Designing a minibinder against a MerR family regulator

The surface this binder covers is a mostly helical patch on a DNA-binding transcriptional regulator of the MerR family, from Bacillota. Phenylalanines, a leucine, a methionine and an isoleucine form its hydrophobic centre, and around them runs a polar rim rich in glutamate and aspartate.

The target sequence, which may be one domain of the protein: MEIRKTKEEIFIVLYKVKEIADMAGVSVRTLHHYDKIGLLKPNEVNESGYRFYTLESLEKLQQILFFKELDFNLHEIKEMIEKSDFDRKEALKDQKKLLEKN

The starting binder, 93 residues long: SMRRLIRIMFRKMAHFALLQLERHGASDESIDRMKNLIEKYRDMEDEEGEEAMREFIEIAKDVKDELPEELKEKIERLIAFGEALIEADEEMQ

Backbone model:
């Protein structure tokens, strides 16, 4: 477990790939595969190639695992997550523009 | 929390259903119902998650028959999952 201080003085806890795998009950190989196909990317990869994740990453991994248990394939899961994330991002931009107008 | 989980799952499940309706040429009425549902709850709070999920379930039950059998079965699993989440949330009240 690593703690990093951002420029806004917010602390972010970073976990190594094995720590996240153990917490979610999956293999390190599974997380490497999810990174390779773009389903779950680490927050950071250091110069030695070690992958680091956040608690937000763990939450997303748990969502992925729920849909796997419902017999969705990884392509379907990736599509639904990406579309939902895009719409949430656009909604936040619309709210920000509205507040600036006022 | 269970309400946060319901909100998150609603968004993923509704977007999956919309993508399949569009991809498989469902009626404009069915596509618009799902689009309007997603828009209605874009800025929802956790407390609205159960209401959003109930509306998803209602719409999904109506529109699943416009999809190929394999996708219909997946929508049925999403419906059952949503019902289970609502039941769990109410038991925690």
């Amino acid at each position: 477990m690593e703690i990093r201080k951002t420029k806004e003085e917010i602390f972010i806890v970073l976990y190594k790939v094995k720590e996240i795998a153990d917490m979610a009950g999956v293999s390190v190989r599974t997380l490497h595969h999810y990174d390779k196909i773009g389903l779950l990317k680490p927050n950071e990869v250091n110069e030695s190639g070690y992958r680091f994740y956040t608690l937000e990453s763990l939450e997303k991994l748990q969502q992925i695992l729920f849909f796997k248990e419902l017999d969705f394939n990884l392509h379907e899961i990736k599509e639904m997550i990406e579309k939902s994330d895009f719409d949430r991002k656009e909604a936040l931009k619309d709210q920000k523009k509205l507040l600036e107008k006022n | 929390s269970m309400r946060r989980l319901i909100r998150i799952m609603f968004r993923k499940m509704a977007h999956f259903a919309l993508l399949q309706l569009e991809r498989h040429g469902a009626s404009d009425e069915s596509i618009d119902r799902m689009k309007n549902l997603i828009e209605k709850y874009r800025d929802m709070e956790d407390e609205e998650g159960e209401e959003a999920m109930r509306e998803f379930i209602e719409i999904a039950k109506d529109v699943k028959d416009e999809l190929p059998e394999e996708l219909k079965e997946k929508i049925e699993r999403l419906i059952a999952f949503g019902e289970a989440l609502i039941e769990a949330d109410e038991e925690m009240q």

Every structure and binding outcome here is computed, and none is measured. The binder lays helices 1 and 4 over target F66, F67, L70, F72, M80 and I81. At the rim, binder R4, R23, K74 and R77 form salt bridges with target E59, E79, E76 and D71, respectively, while a binder loop reaches toward target D87, A91 and Q95. Each variant is built on the current lead, the best design so far, and compared with it.

The H15→Y variant is predicted to keep its affinity. In helix 1, the histidine rests against target K83, S84 and D87 and hydrogen bonds to D87. Tyrosine does the same, so either polar ring seems to serve. The current lead keeps H15.

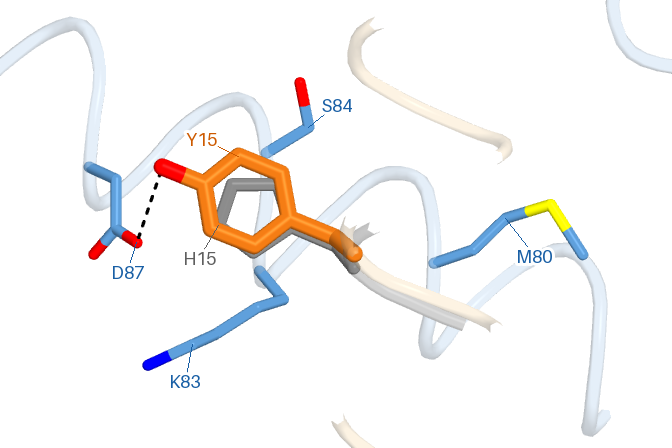
Binder H15→Y beside target M80, K83, S84 and D87, with the old side chain gray, the new one orange and target residues blue. Here and below, any dashes link polar atoms that lie close in one sampled model; some don't hold up in repeat predictions, and the text doesn't count them.

After L78→M, the predicted affinity is lower. This helix 4 leucine sits against target F67 and F72. The variant cannot be placed reliably on the target, but a branched leucine may fit those rings better than a longer, more flexible methionine.

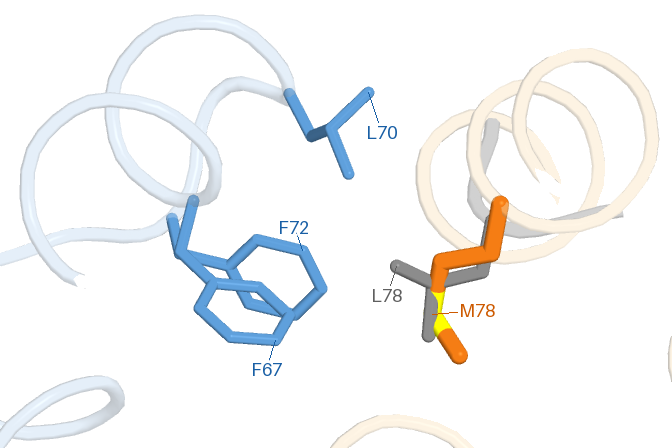
Binder L78→M with target F67, L70 and F72.

With M9→R, the computed outcome for binding is a steep decline. The methionine, in helix 1, lies on target F66 and F67. No dependable pose emerges with arginine; the likely cost is bringing a charge into the hydrophobic centre.

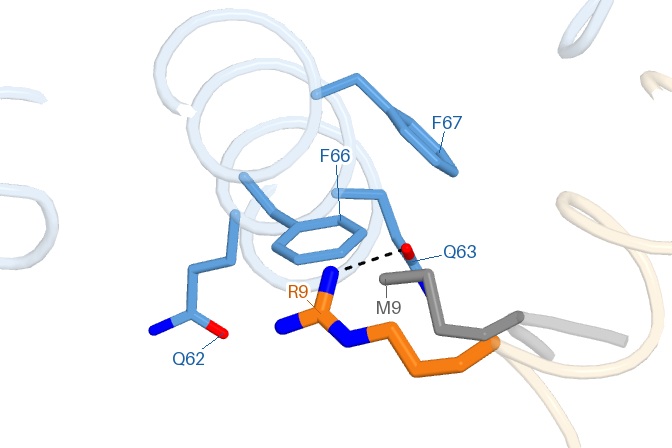
Binder M9→R with target Q62, Q63, F66 and F67.

The F81→P variant is expected to lose much of its affinity. The phenylalanine covers target F66 and L70 from helix 4. Proline removes that aromatic surface and tends to break helices. Either could be responsible, and the modelled complex is too uncertain to separate them.

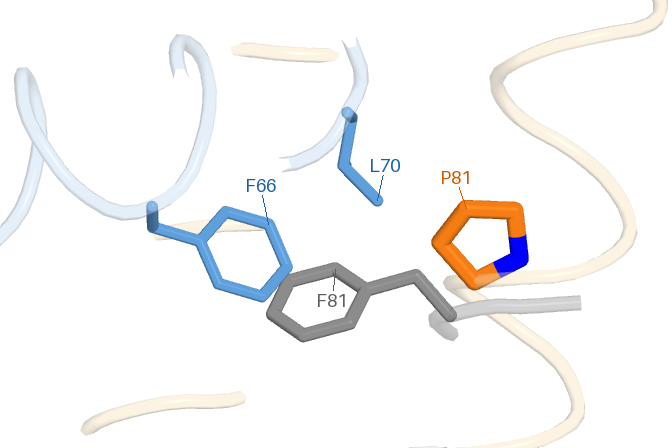
Binder F81→P with target F66 and L70.

After L19→E, the modelled affinity is far lower. This helix 1 leucine leans on target E79. Where the glutamate would settle is unclear, but repulsion between neighbouring carboxylates is a reasonable explanation.

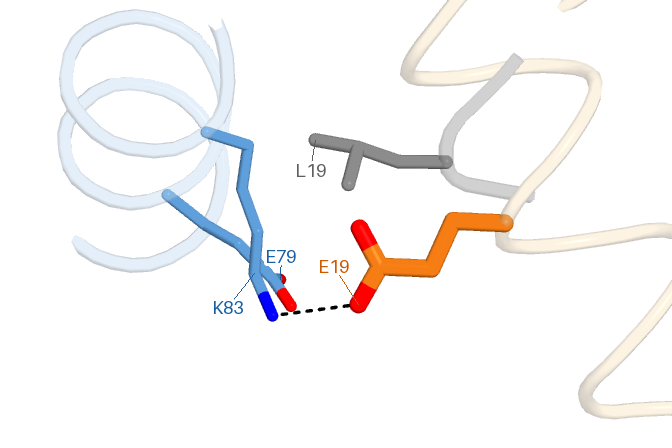
Binder L19→E with target E79 and K83.

With L19→D, the predicted outcome is a decline. Aspartate also replaces the leucine contact with an acid near target E79, so the same repulsion may apply. There is no trustworthy structure to explain why the loss is smaller than with glutamate.

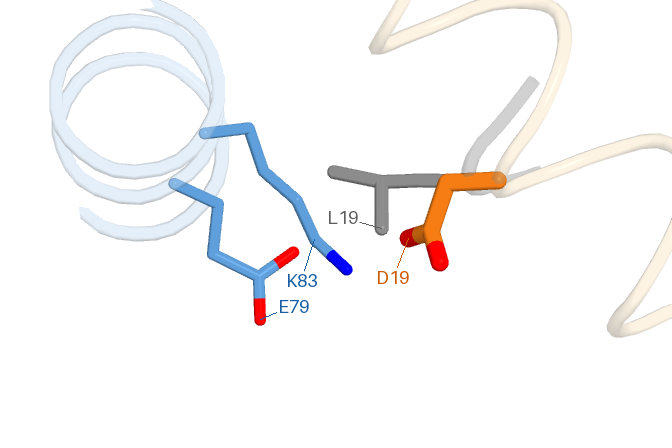
Binder L19→D with target E79 and K83.

The L19→F variant loses predicted affinity. Its placement is uncertain too, but hydrophobicity alone seems insufficient here. A rigid ring may fit poorly where leucine lies against target E79.

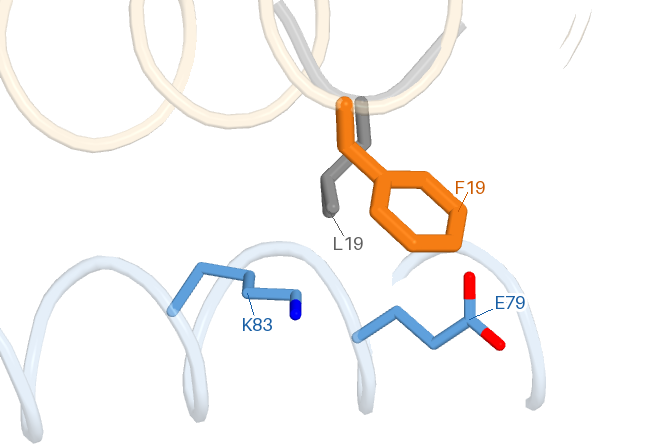
Binder L19→F with target E79 and K83.

After Q20→L, the computed affinity is lower. The glutamine, in helix 1, only grazes target E79, and the variant has no well-defined binding mode. The contacts do not explain this loss.

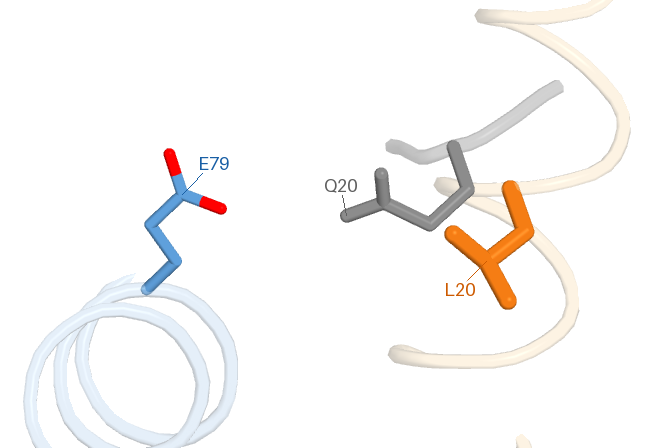
Binder Q20→L with target E79.

With K12→L, the predicted outcome is an improvement. From helix 1, the lysine lies against target F67, M80, I81 and S84 and hydrogen bonds to S84. Leucine keeps the hydrophobic contacts, gives up S84 and picks up target Q63, while binder F81 loses its contact with target F66. The pocket plausibly prefers a hydrocarbon to a charge that has no salt-bridge partner. This variant becomes the current lead.

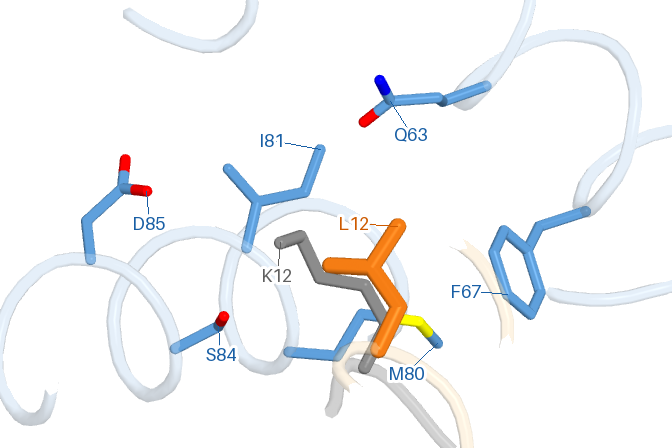
Binder K12→L with target Q63, F67, M80, I81, S84 and D85.

The R11→L variant is predicted to gain affinity. The helix 1 arginine presses against target R88, putting positive charges side by side. Leucine only brushes target S84, so the benefit probably comes more from relieving repulsion than from new packing. The current lead now carries L11 and L12.

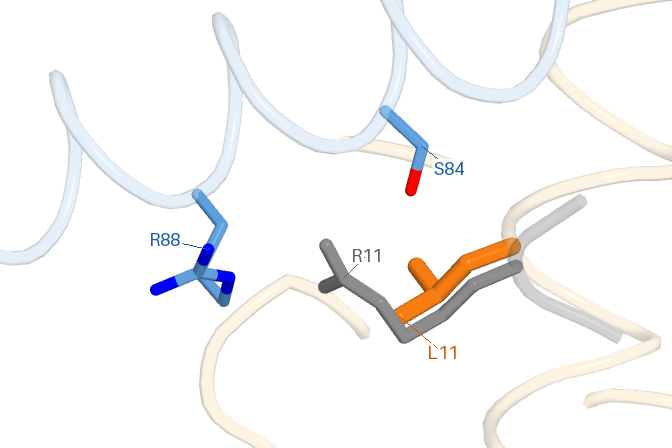
Binder R11→L with target S84 and R88.

After L12→I and M13→E together, the expected affinity is far lower. Binder L12 contacts target Q63, F67, M80 and I81, and its neighbour M13 also rests on F67. The variant yields no reliable complex. I suspect the carboxylate beside that ring, but the β-branched isoleucine could also fit badly, and neither mutation is tested alone. Both are dropped.

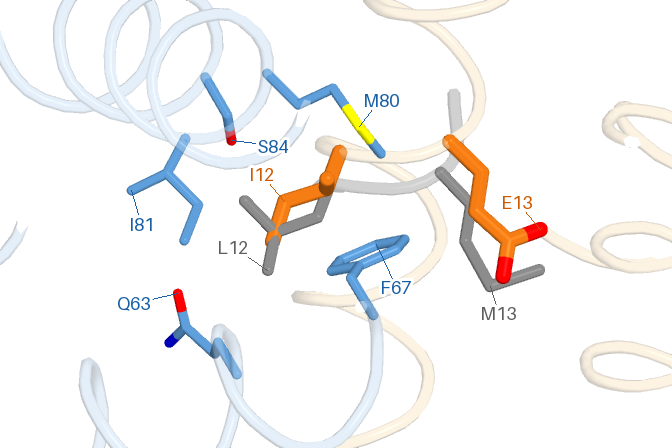
Binder L12→I and M13→E with target Q63, F67, M80, I81 and S84.

With D43→N, the computed outcome is essentially no change. In the current lead this loop aspartate just skims target A91 and Q95, and asparagine makes no persistent contact. Little seems to depend on it, and D43 stays.

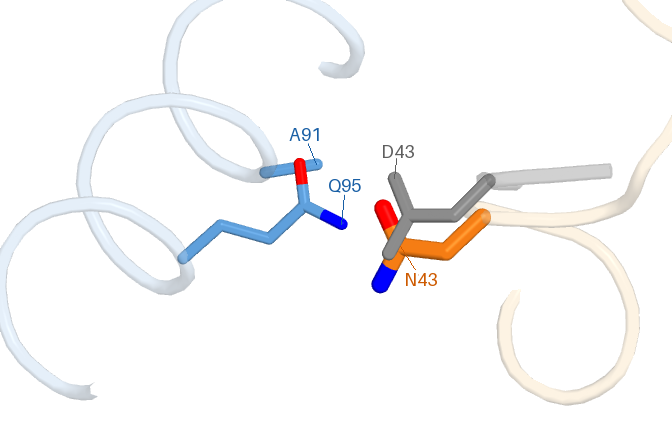
Binder D43→N with target A91 and Q95.

The R23→E variant loses modelled affinity. The helix 1 arginine forms a salt bridge with target E79, whereas glutamate faces that residue with a like charge. A new contact between binder L19 and target K83 apparently cannot make up for the reversal.

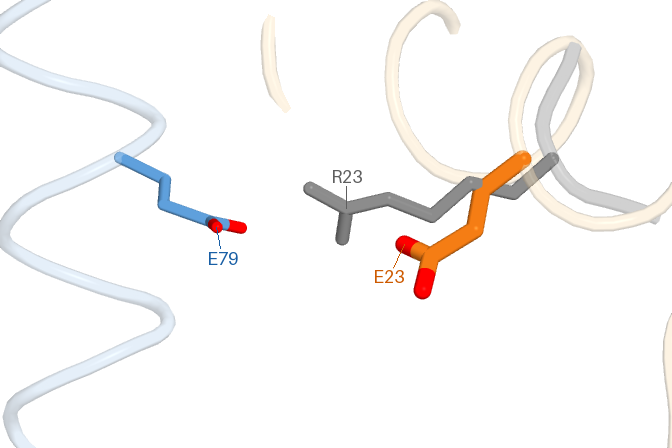
Binder R23→E with target E79.

After L12→R and L19→M together, the predicted affinity is higher. Arginine retains the leucine's packing against target F67, M80 and I81, hydrogen bonds to Q63 and S84, and forms a salt bridge with D85. The original lysine lacked that bridge, which may be why this charge is better accommodated. Methionine keeps the contact with target E79 and extends to M80 and K83.

Elsewhere, binder R42 gains a backbone hydrogen bond to target R88, binder R77 meets target L70, and binder R7 comes near the like charge of R88. Binder I8 and M9 lose contact with target E59 and F66, respectively. The gain cannot be assigned to either mutation alone, and both enter the current lead.

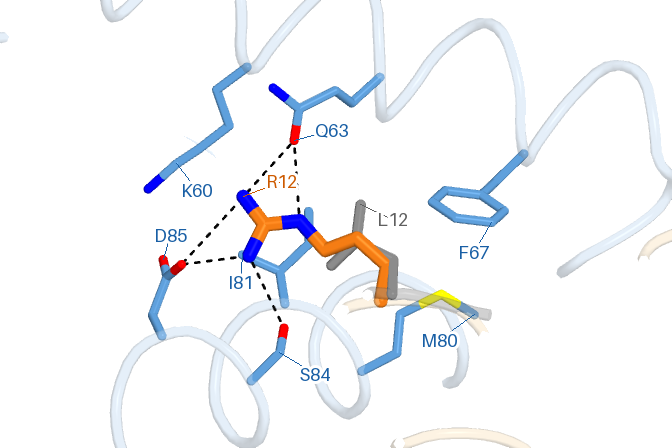
Binder L12→R with target K60, Q63, F67, M80, I81, S84 and D85.

With G49→A, predicted binding is about unchanged. Neither residue at this helix 3 position holds a contact with the target, which fits the neutral result. The current lead keeps glycine.

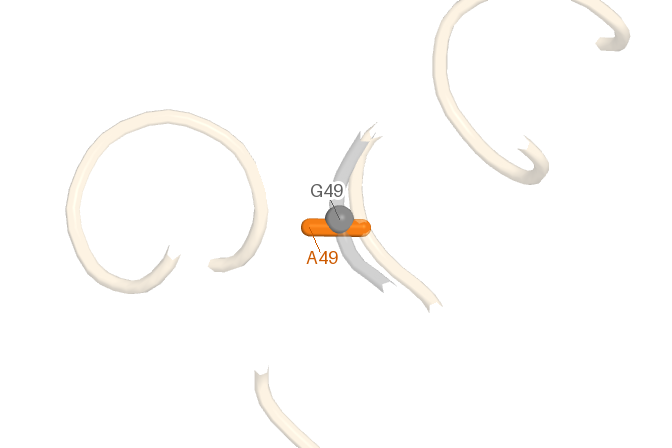
Binder G49→A, with no target residue close enough to be drawn.

The variant combining R7→A and H15→D is predicted to lose a great deal of affinity. Alanine removes the helix 1 charge near target R88 and makes no lasting contact. Aspartate still touches target K83 and hydrogen bonds to S84, but it replaces the histidine's hydrogen bond to target D87 with a close approach of acids. Binder R12 and M19 both come away from target M80, and M19 from K83 as well. Repulsion at D87 is the likelier cause, though the mutations are not separated. Neither is kept.

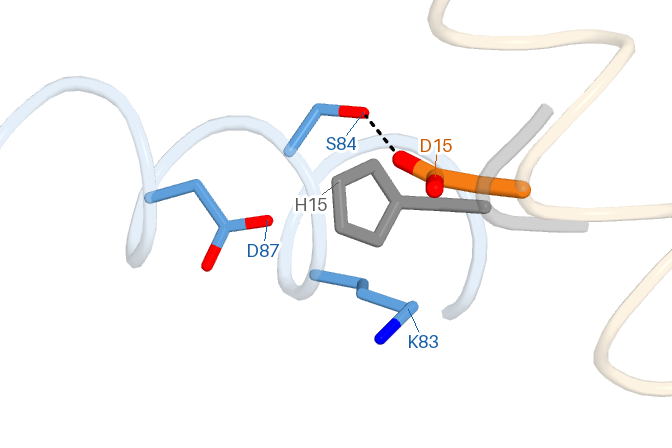
Binder H15→D with target K83, S84 and D87.

After I8→V and D43→N together, the computed affinity is about the same. In helix 1, valine sits against target Q63 as isoleucine does. In the loop, asparagine keeps the aspartate's glancing contacts with target R88, A91 and Q95 and adds one with L92. Binder R12 comes near the positive charge of target K60, and binder R77 loses its packing on target L70, with no evident net effect. The current lead is unchanged.

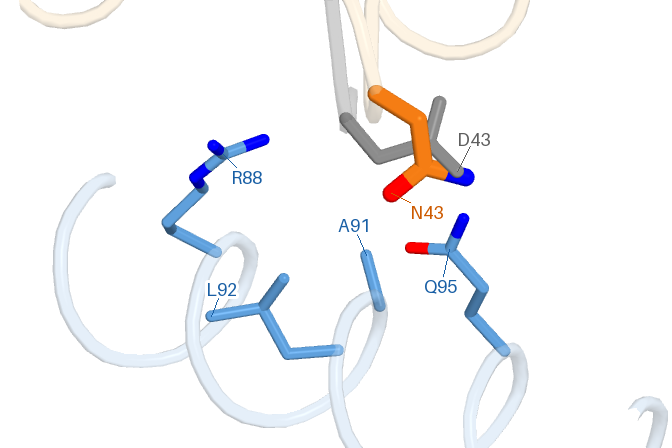
Binder D43→N with target R88, A91, L92 and Q95.

The best design overall differs from the start by R11→L, K12→R (by way of leucine) and L19→M. It is predicted to bind far better than the starting design, and its interface is modelled with confidence.

Its sequence: SMRRLIRIMFLRMAHFALMQLERHGASDESIDRMKNLIEKYRDMEDEEGEEAMREFIEIAKDVKDELPEELKEKIERLIAFGEALIEADEEMQ

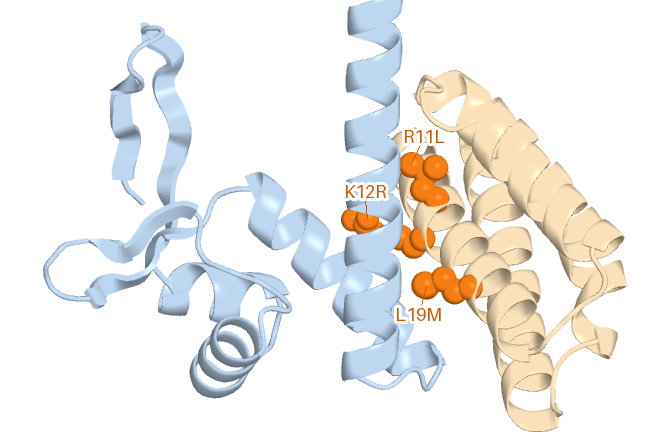
The whole final complex, with the target pale blue, the binder pale orange and the side chains that differ from the start as orange spheres.

The predictions favor a binder that covers the target's aromatic centre with well-fitted hydrophobic side chains: L5, M9, M13 and F16 from helix 1, and L78 and F81 from helix 4, although L5 and F16 are never varied. Binder position 12 should lie along target F67, M80 and I81, either as leucine or as an arginine that also reaches D85. The best design pairs that arginine with methionine at binder position 19, where a nonaromatic hydrophobic side chain appears to suit.

At the rim, they favor a hydrogen-bonding ring, histidine or tyrosine, at binder position 15, arginine at 23 opposite target E79, and an uncharged residue such as leucine at 11 near target R88. Glutamine is preferred to leucine at binder position 20, while the conservative mutations at 8, 43 and 49 make little difference. They argue against acids at binder positions 19 and 23, and probably at 13 and 15, and against arginine at 9, phenylalanine at 19, methionine at 78 and proline at 81.